User: The target is the PqqD family peptide modification chaperone from Rubrobacter tropicus.

Target sequence: MRKTASMDSAVVAAEDQVFSDIGGEVAILDLKGGTYYGLDAVGVRIWNLVQRPRKIVEVRDELLAEYEVDAKRCERDLLDFISALESEGLVEVTHP

Starting nanobody, numbered sequentially along the chain: QVKLQESGGGLVQPGESLTLSCAVSVRDAGIWQVGWYRQAPGKQREMVASIFQKGLLAYLDSVKGRFTVSRDNTKNTVKLQMNSLKPEDTAIYYCNAYNPREPDEVFYWGQGTQVTVSS

The predicted pose of the binder on its target:
Amino acid sequence: MRKTASMDSAVVAAEDQVFSDIGGEVAILDLKGGTYYGLDAVGVRIWNLVQRPRKIVEVRDELLAEYEVDAKRCERDLLDFISALESEGLVEVTHP
Amino acid sequence: QVKLQESGGGLVQPGESLTLSCAVSVRDAGIWQVGWYRQAPGKQREMVASIFQKGLLAYLDSVKGRFTVSRDNTKNTVKLQMNSLKPEDTAIYYCNAYNPREPDEVFYWGQGTQVTVSS
Repeated sequence: MRKTASMDSAVVAAEDQVFSDIGGEVAILDLKGGTYYGLDAVGVRIWNLVQRPRKIVEVRDELLAEYEVDAKRCERDLLDFISALESEGLVEVTHP
Repeated sequence: QVKLQESGGGLVQPGESLTLSCAVSVRDAGIWQVGWYRQAPGKQREMVASIFQKGLLAYLDSVKGRFTVSRDNTKNTVKLQMNSLKPEDTAIYYCNAYNPREPDEVFYWGQGTQVTVSS
């Protein structure tokens, strides 16, 4: 049974993508699947943070330091975003 | 009950534009993954463009730059703007929705809308 990601889960970007930043919008080309992905500014920040393995709590803390947002909302949005990336194979999530 | 209803299909000339709309009748539609798929005669259904929770977008390589997917949460609709249409874009276009917070993998499909680009 697959576990749901939590603040203690680790996340890292999967291999085999090409990444470019154009005007505050970013495209990720999945070389294996031939799919382009677009990210907004916050998504780009998260993407950059997970180029090395990070606990999701560490990503949250970085975002809370940079943005004036409610902590519980930030956690929910981050988990939703990581879940979307995982479902597309763009990140790998490791549970404790 | 989840209901998806597509609209906006039609017959157009090459180079013209169409806008498809999918009404997504669900609670809290903004967290749902909503995608546009198409199926041409004799071919498998393929993802064309999808919009995920929190701003992640995906596009089939061959439509990137011509098609744009967007969400209007106030109207619970997801739109596919199709520009510079080609005969190869002729297909039945389906709206698909999935709630990533549900424990089961349950995908919901609309009935489809025909797009025909004459040659």

Expert: The structures and binding outcomes discussed here are all computed, not measured.

User: The first trial puts methionine in place of the binder's Pro100, a CDR3 residue with no steady target contact. What happens?

Expert: The variant is expected to be a much weaker binder, with no reliable pose. The contacts do not explain this, and the starting design remains the template.

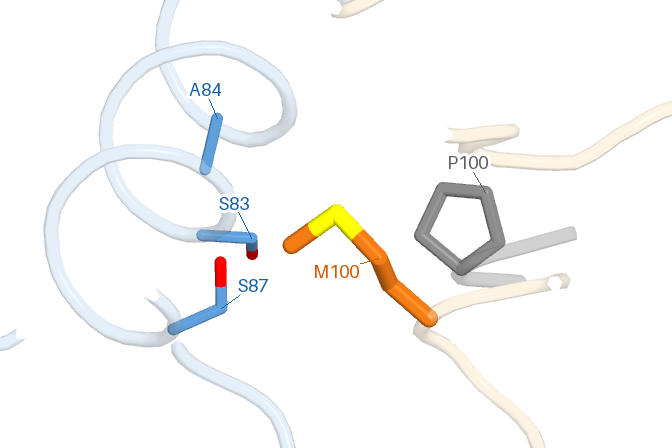
Methionine in place of Pro100 near Ser83, Ala84 and Ser87, with the old side chain gray, the new one orange and target residues blue. Each close-up shows one of several predicted models, with close polar atoms joined by dashes; only those that persist from model to model count as bonds in the text.

User: What about histidine in place of Leu56 and lysine in place of Arg101? Leu56, in CDR2, packs against the target's Tyr37, Ala84 and Leu85. Arg101, in CDR3, forms a salt bridge with target Asp80, near the like-charged Arg76.

Expert: A much weaker binder is expected, and its placement is uncertain. Polar histidine may suit that hydrophobic patch poorly, but this trial cannot separate the changes.

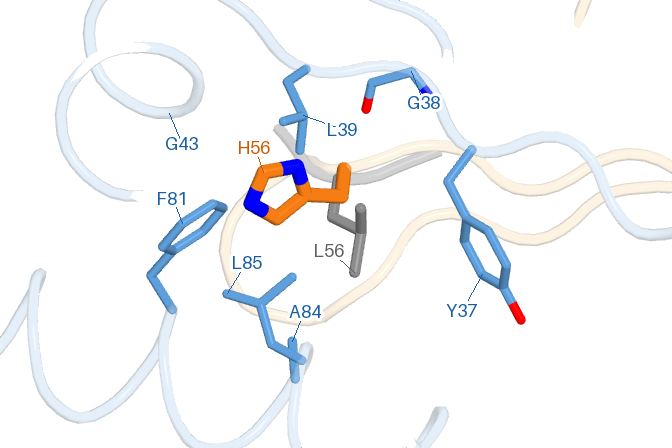
Histidine in place of Leu56, overlaid on the template's pose, near target Tyr37, Ala84 and Leu85.

User: Next come glutamine in place of Phe52, phenylalanine in place of Leu56 and histidine in place of Arg101. Phe52, in CDR2, rests against target Ala84 and Glu88.

Expert: This is expected to be a weaker binder, again without a dependable pose. Lost aromatic packing, crowding at 56 or lost charge could each contribute.

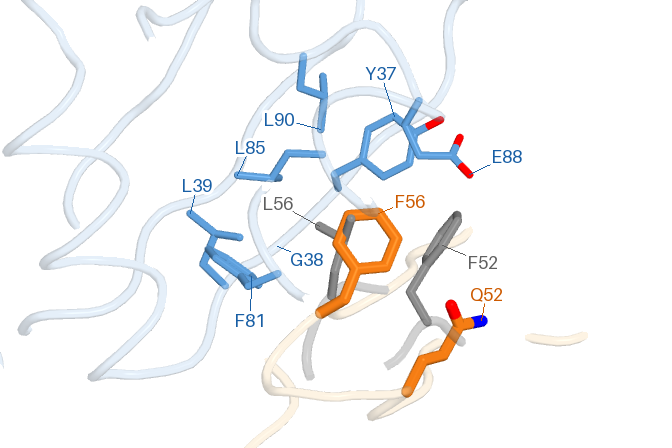
Phenylalanine in place of Leu56 and glutamine in place of Phe52, near target Tyr37, Leu85 and Glu88.

User: And arginine in place of Gly55, which only grazes target Gly38?

Expert: Predicted binding is about the same, so the template stays. Arg55 makes a salt bridge and a backbone hydrogen bond with target Asp40, and packs against it, Val42, Gly43 and Phe81. However, the binder's Lys54 loses its contacts with Asp77 and Phe81, which may cancel the gain.

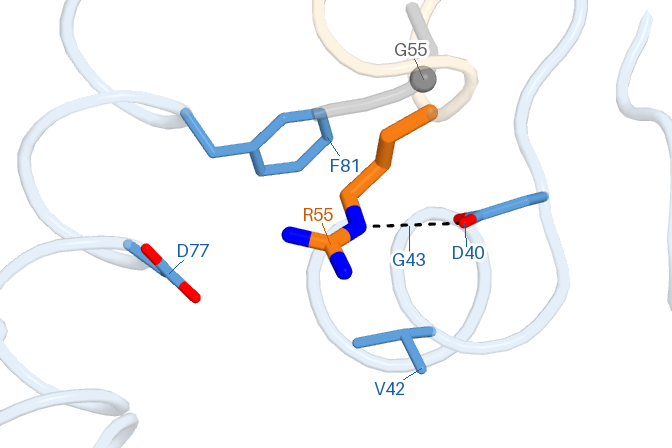
Arginine in place of Gly55, near target Asp40, Val42 and Phe81.

User: What does lysine in place of Arg101, the partner of target Asp80, do alone?

Expert: It is expected to make a much weaker binder, with no trustworthy pose. The charge is unchanged, so this template may depend on arginine's reach or broader hydrogen bonding.

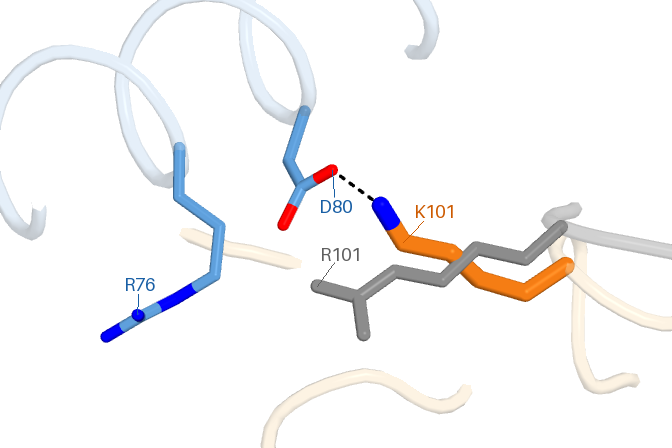
Lysine in place of Arg101, near target Arg76 and Asp80.

User: Consider phenylalanine in place of Gly55, arginine in place of Leu56 and asparagine in place of Tyr59, whose backbone hydrogen-bonds to that of target Tyr36.

Expert: The expectation is a much weaker binder whose position is unresolved. A charge in Leu56's hydrophobic site is one plausible cause among three changes.

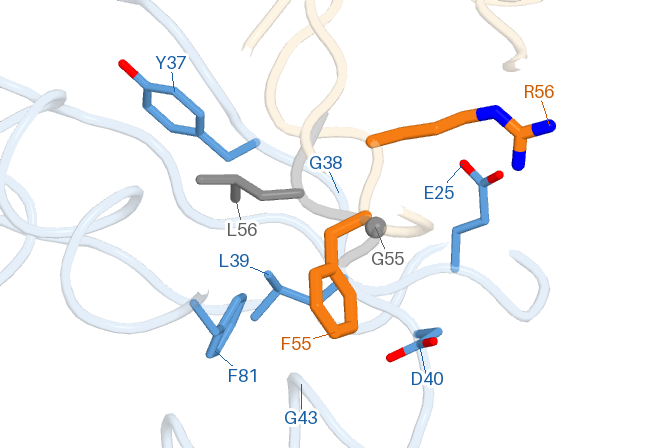
Arginine in place of Leu56 and phenylalanine in place of Gly55, near target Tyr37, Asp40 and Phe81.

User: How about histidine in place of Leu57, which pairs backbone to backbone with target Gly38?

Expert: That too is expected to bind much more weakly, with no settled pose. Histidine could make the same backbone bond, so the contacts leave this unexplained.

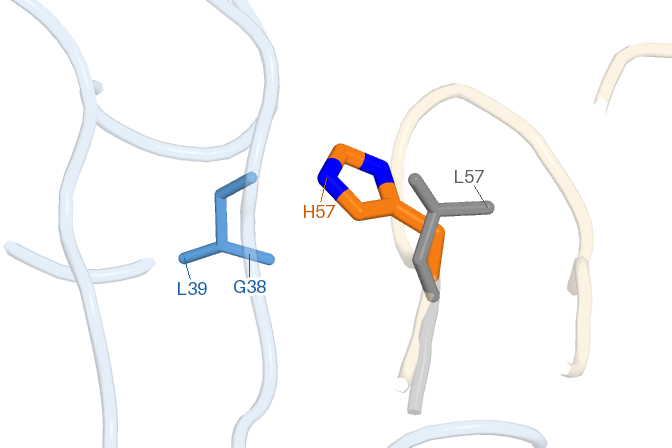
Histidine in place of Leu57, near target Gly38 and Leu39.

User: Now arginine in place of Gly55 comes with threonine in place of Gln53, which packs against target Asp80 and hydrogen-bonds to its backbone.

Expert: This pair is expected to give a much stronger binder and becomes the template. Thr53 keeps the packing without the hydrogen bond. Arg55 engages target Asp40, Val42, Gly43 and Phe81 as before, and the binder's Leu56 also reaches Phe81, while Phe52 and Lys54 lose some packing. Since arginine alone made little difference, threonine seems to matter, perhaps by helping the loop accommodate Arg55.

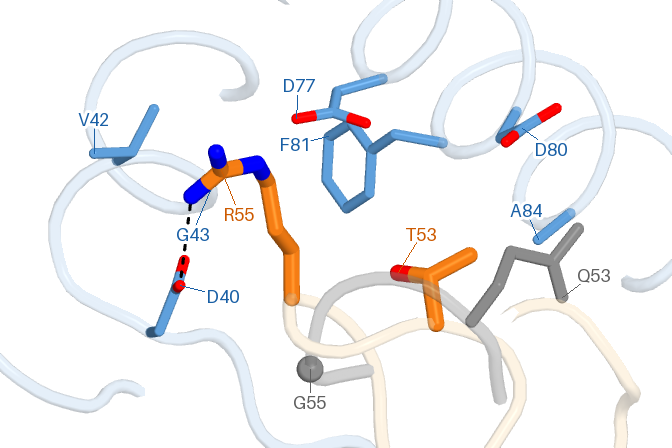
Arginine in place of Gly55 and threonine in place of Gln53, near target Asp40, Asp80 and Phe81.

User: What follows from phenylalanine in place of Leu57, beside target Gly38, and aspartate in place of the non-contacting Pro100?

Expert: A weaker binder is expected. Phe57 keeps the backbone bond and packs against Gly38, while Asp100 merely brushes target Arg2 and Ser87. These contacts reveal no clear cause.

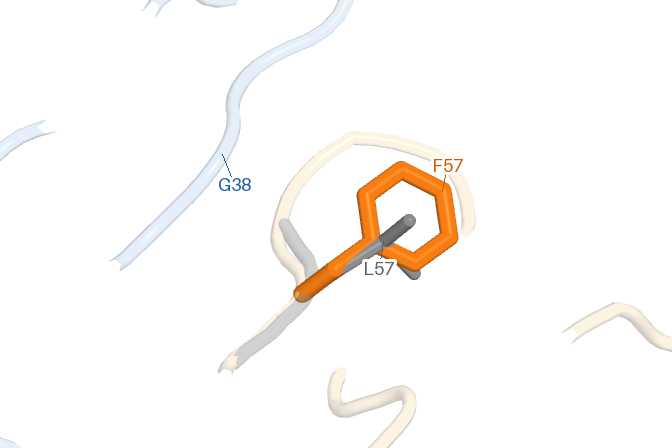
Phenylalanine in place of Leu57, beside target Gly38.

User: And arginine in place of Ala58, which lies against target Tyr37?

Expert: It is expected to be a stronger binder and is the new template. Arg58 forms salt bridges with target Asp30 and Glu88, and both packs against and hydrogen-bonds to Thr35 and Tyr37. The binder's Met47 and Tyr59 gain packing too. Arginine probably succeeds by reaching acidic groups that alanine cannot.

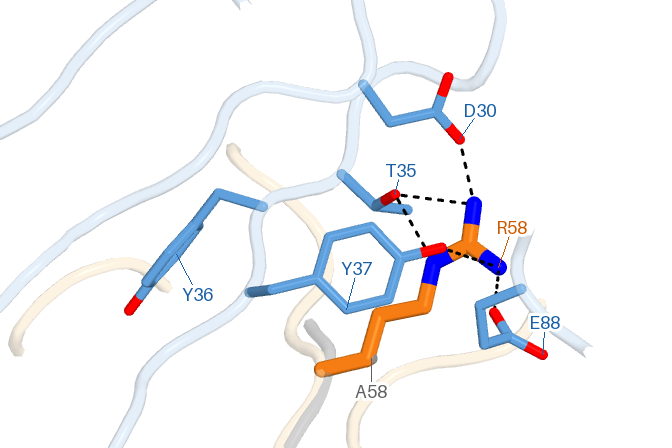
Arginine in place of Ala58, near target Asp30, Thr35, Tyr37 and Glu88.

User: What about lysine in place of Arg55, the partner of target Asp40?

Expert: The result is expected to be a weaker binder. Lys55 keeps the backbone bond and packing, even adding target Ile46, but loses the Asp40 salt bridge, which likely accounts for the drop.

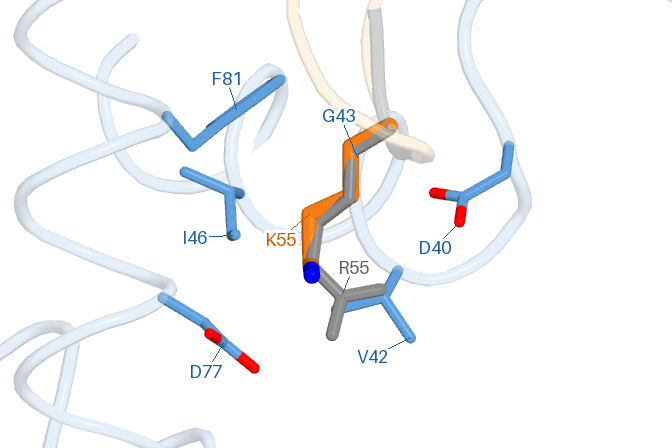
Lysine in place of Arg55, near target Asp40, Ile46 and Phe81.

User: Then isoleucine in place of Leu56, now nestled among target Tyr37, Phe81, Ala84 and Leu85?

Expert: It is expected to be a much weaker binder, with no credible pose. Isoleucine is similarly hydrophobic but branches closer to the backbone, suggesting that this site selects for shape.

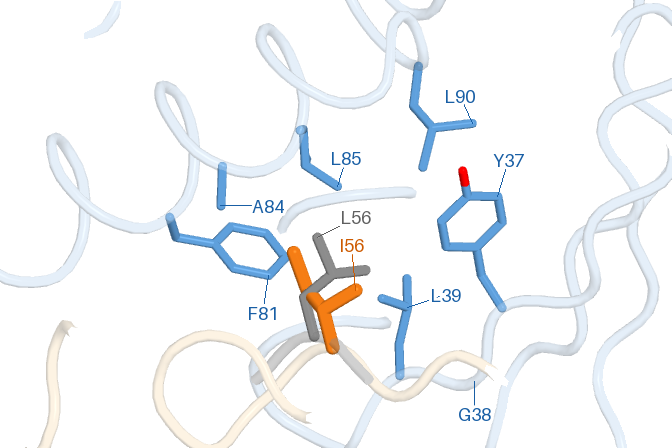
Isoleucine in place of Leu56, near target Tyr37, Phe81, Ala84 and Leu85.

User: Take lysine in place of both Arg58, which bridges target Asp30 and Glu88, and Arg101, which pairs with Asp80.

Expert: Little change in binding is expected, and the template stays. Lys58 keeps the packing and the Glu88 bridge, but loses Asp30 and the hydrogen bonds. Lys101 still pairs with Asp80, and the binder's Arg55 gains a bridge to target Asp77. Lysine at 101 may be tolerable now because the rest of the interface holds better.

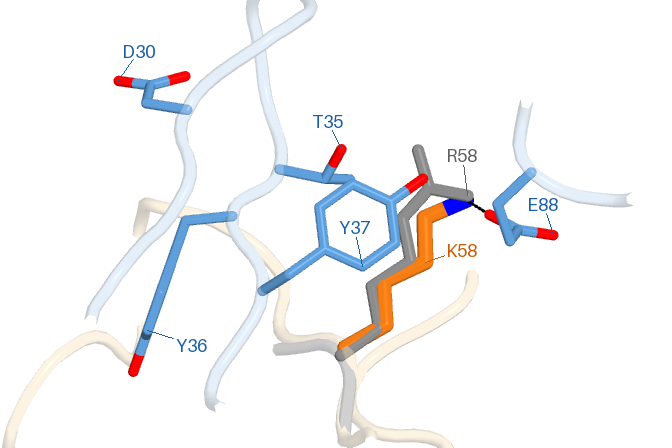
Lysine in place of Arg58, near target Asp30, Tyr37 and Glu88.

User: What of threonine in place of Leu57, methionine in place of Pro100 and arginine in place of Glu105? Leu57 bonds to target Gly38, while the two CDR3 residues make no steady contact.

Expert: Together they are expected to give a stronger binder, which becomes the template. Thr57 keeps the backbone bond, Met100 grazes target Ser83 and Ala84, and Arg105 grazes Ser87. The binder's Phe52 regains Ala84. Threonine's preference for strands or added positive charge near an acidic surface might help, but no change is isolated. Methionine's earlier penalty appears to depend on context.

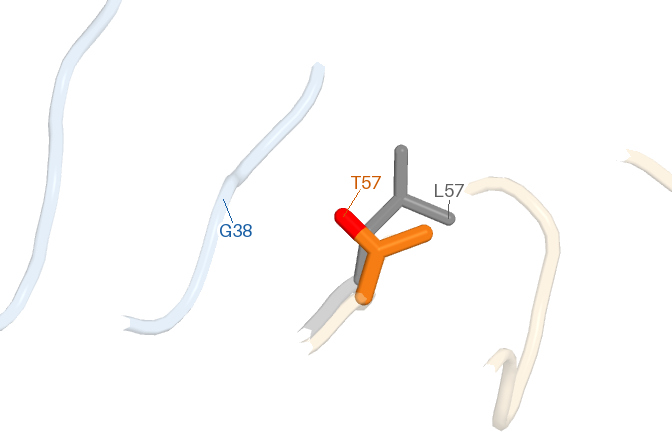
Threonine in place of Leu57, beside target Gly38.

User: Next are histidine in place of Lys54, isoleucine in place of Leu56 and valine in place of Arg58. Lys54 just brushes target Asp40, Leu56 fills the hydrophobic patch, and Arg58 holds its salt bridges.

Expert: A much weaker binder is expected, with no reliable placement. Isoleucine was already unfavorable alone, and valine cannot form salt bridges.

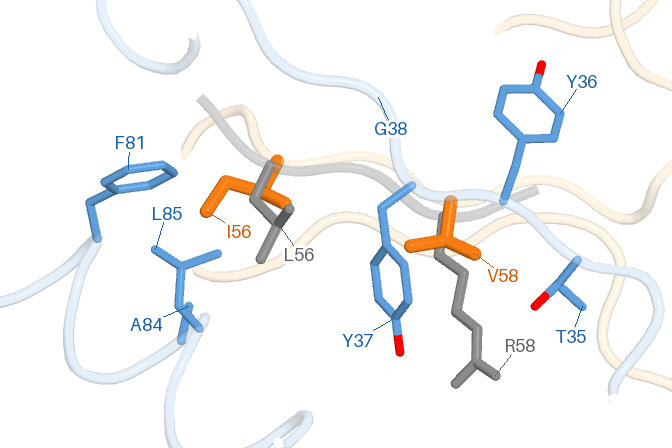
Isoleucine in place of Leu56 and valine in place of Arg58, overlaid on the template's pose, near target Thr35, Tyr37 and Phe81.

User: And histidine in place of Arg55 with leucine in place of Arg58, the partners of target Asp40, Asp30 and Glu88?

Expert: This is expected to be a much weaker binder. His55 hydrogen-bonds to Asp40 and Leu58 still packs against target Thr35 and Tyr37, but the salt bridges at both positions vanish, the likeliest cause.

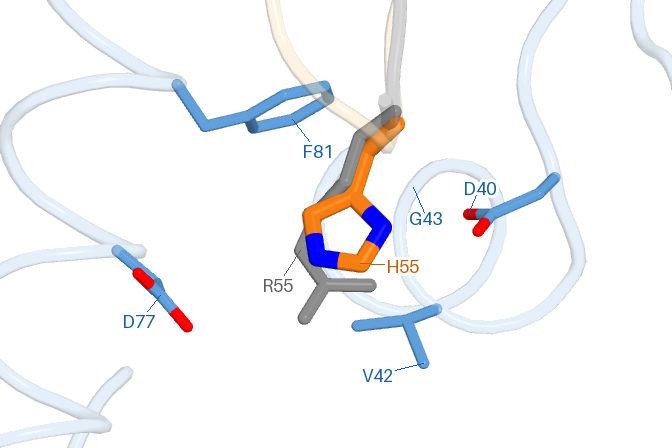
Histidine in place of Arg55, near target Asp40, Val42 and Phe81.

User: What about isoleucine in place of Arg58, aspartate in place of Tyr59 and lysine in place of Arg105? Arg58 bridges the target's acids, Tyr59 bonds to and packs against Tyr36, and Arg105 skims Ser87.

Expert: Predicted binding is much weaker, and the pose is uncertain. Losing Arg58's salt bridges and Tyr59's ring could both matter.

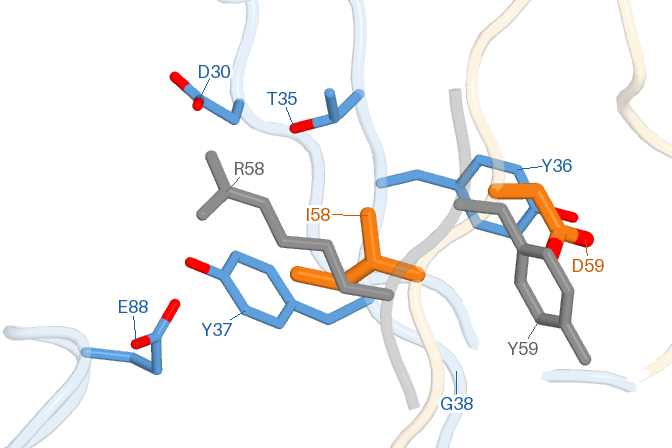
Isoleucine in place of Arg58 and aspartate in place of Tyr59, overlaid on the template's pose, near target Asp30, Tyr36 and Glu88.

User: Which design is best overall?

Expert: The current template, carrying Thr53, Arg55, Thr57, Arg58, Met100 and Arg105. It is expected to be a much stronger binder than the start, with a confidently predicted interface.

Final sequence: QVKLQESGGGLVQPGESLTLSCAVSVRDAGIWQVGWYRQAPGKQREMVASIFTKRLTRYLDSVKGRFTVSRDNTKNTVKLQMNSLKPEDTAIYYCNAYNMREPDRVFYWGQGTQVTVSS

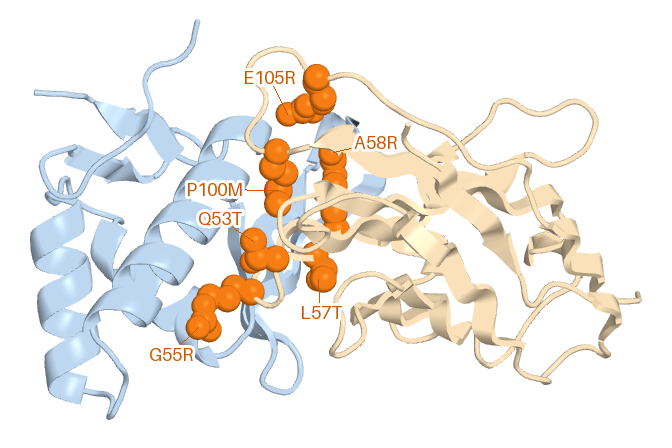
The final complex, with the target pale blue, the binder pale orange and side chains that differ from the start as orange spheres.

User: What does this target want from a binder?

Expert: The predictions favor an interface led by CDR2, with backbone bonds from binder positions 55, 57, 59 and framework 61 to target Asp40, Gly38, Tyr36 and Gly34. They favor leucine at 56 against target Tyr37, Phe81, Ala84 and Leu85, flanked by positive charges: arginine at 55 for Asp40, together with threonine at 53; arginine at 58 for Asp30 and Glu88; and arginine at 101 for Asp80. Lysines at 58 and 101 are tolerated together in an improved template. The best design also retains Phe52 and Tyr59 for packing.

The predictions argue against replacing Leu56, even with isoleucine, putting lysine at 55 or histidine at 57, and trading the arginines at 55 and 58 for uncharged side chains.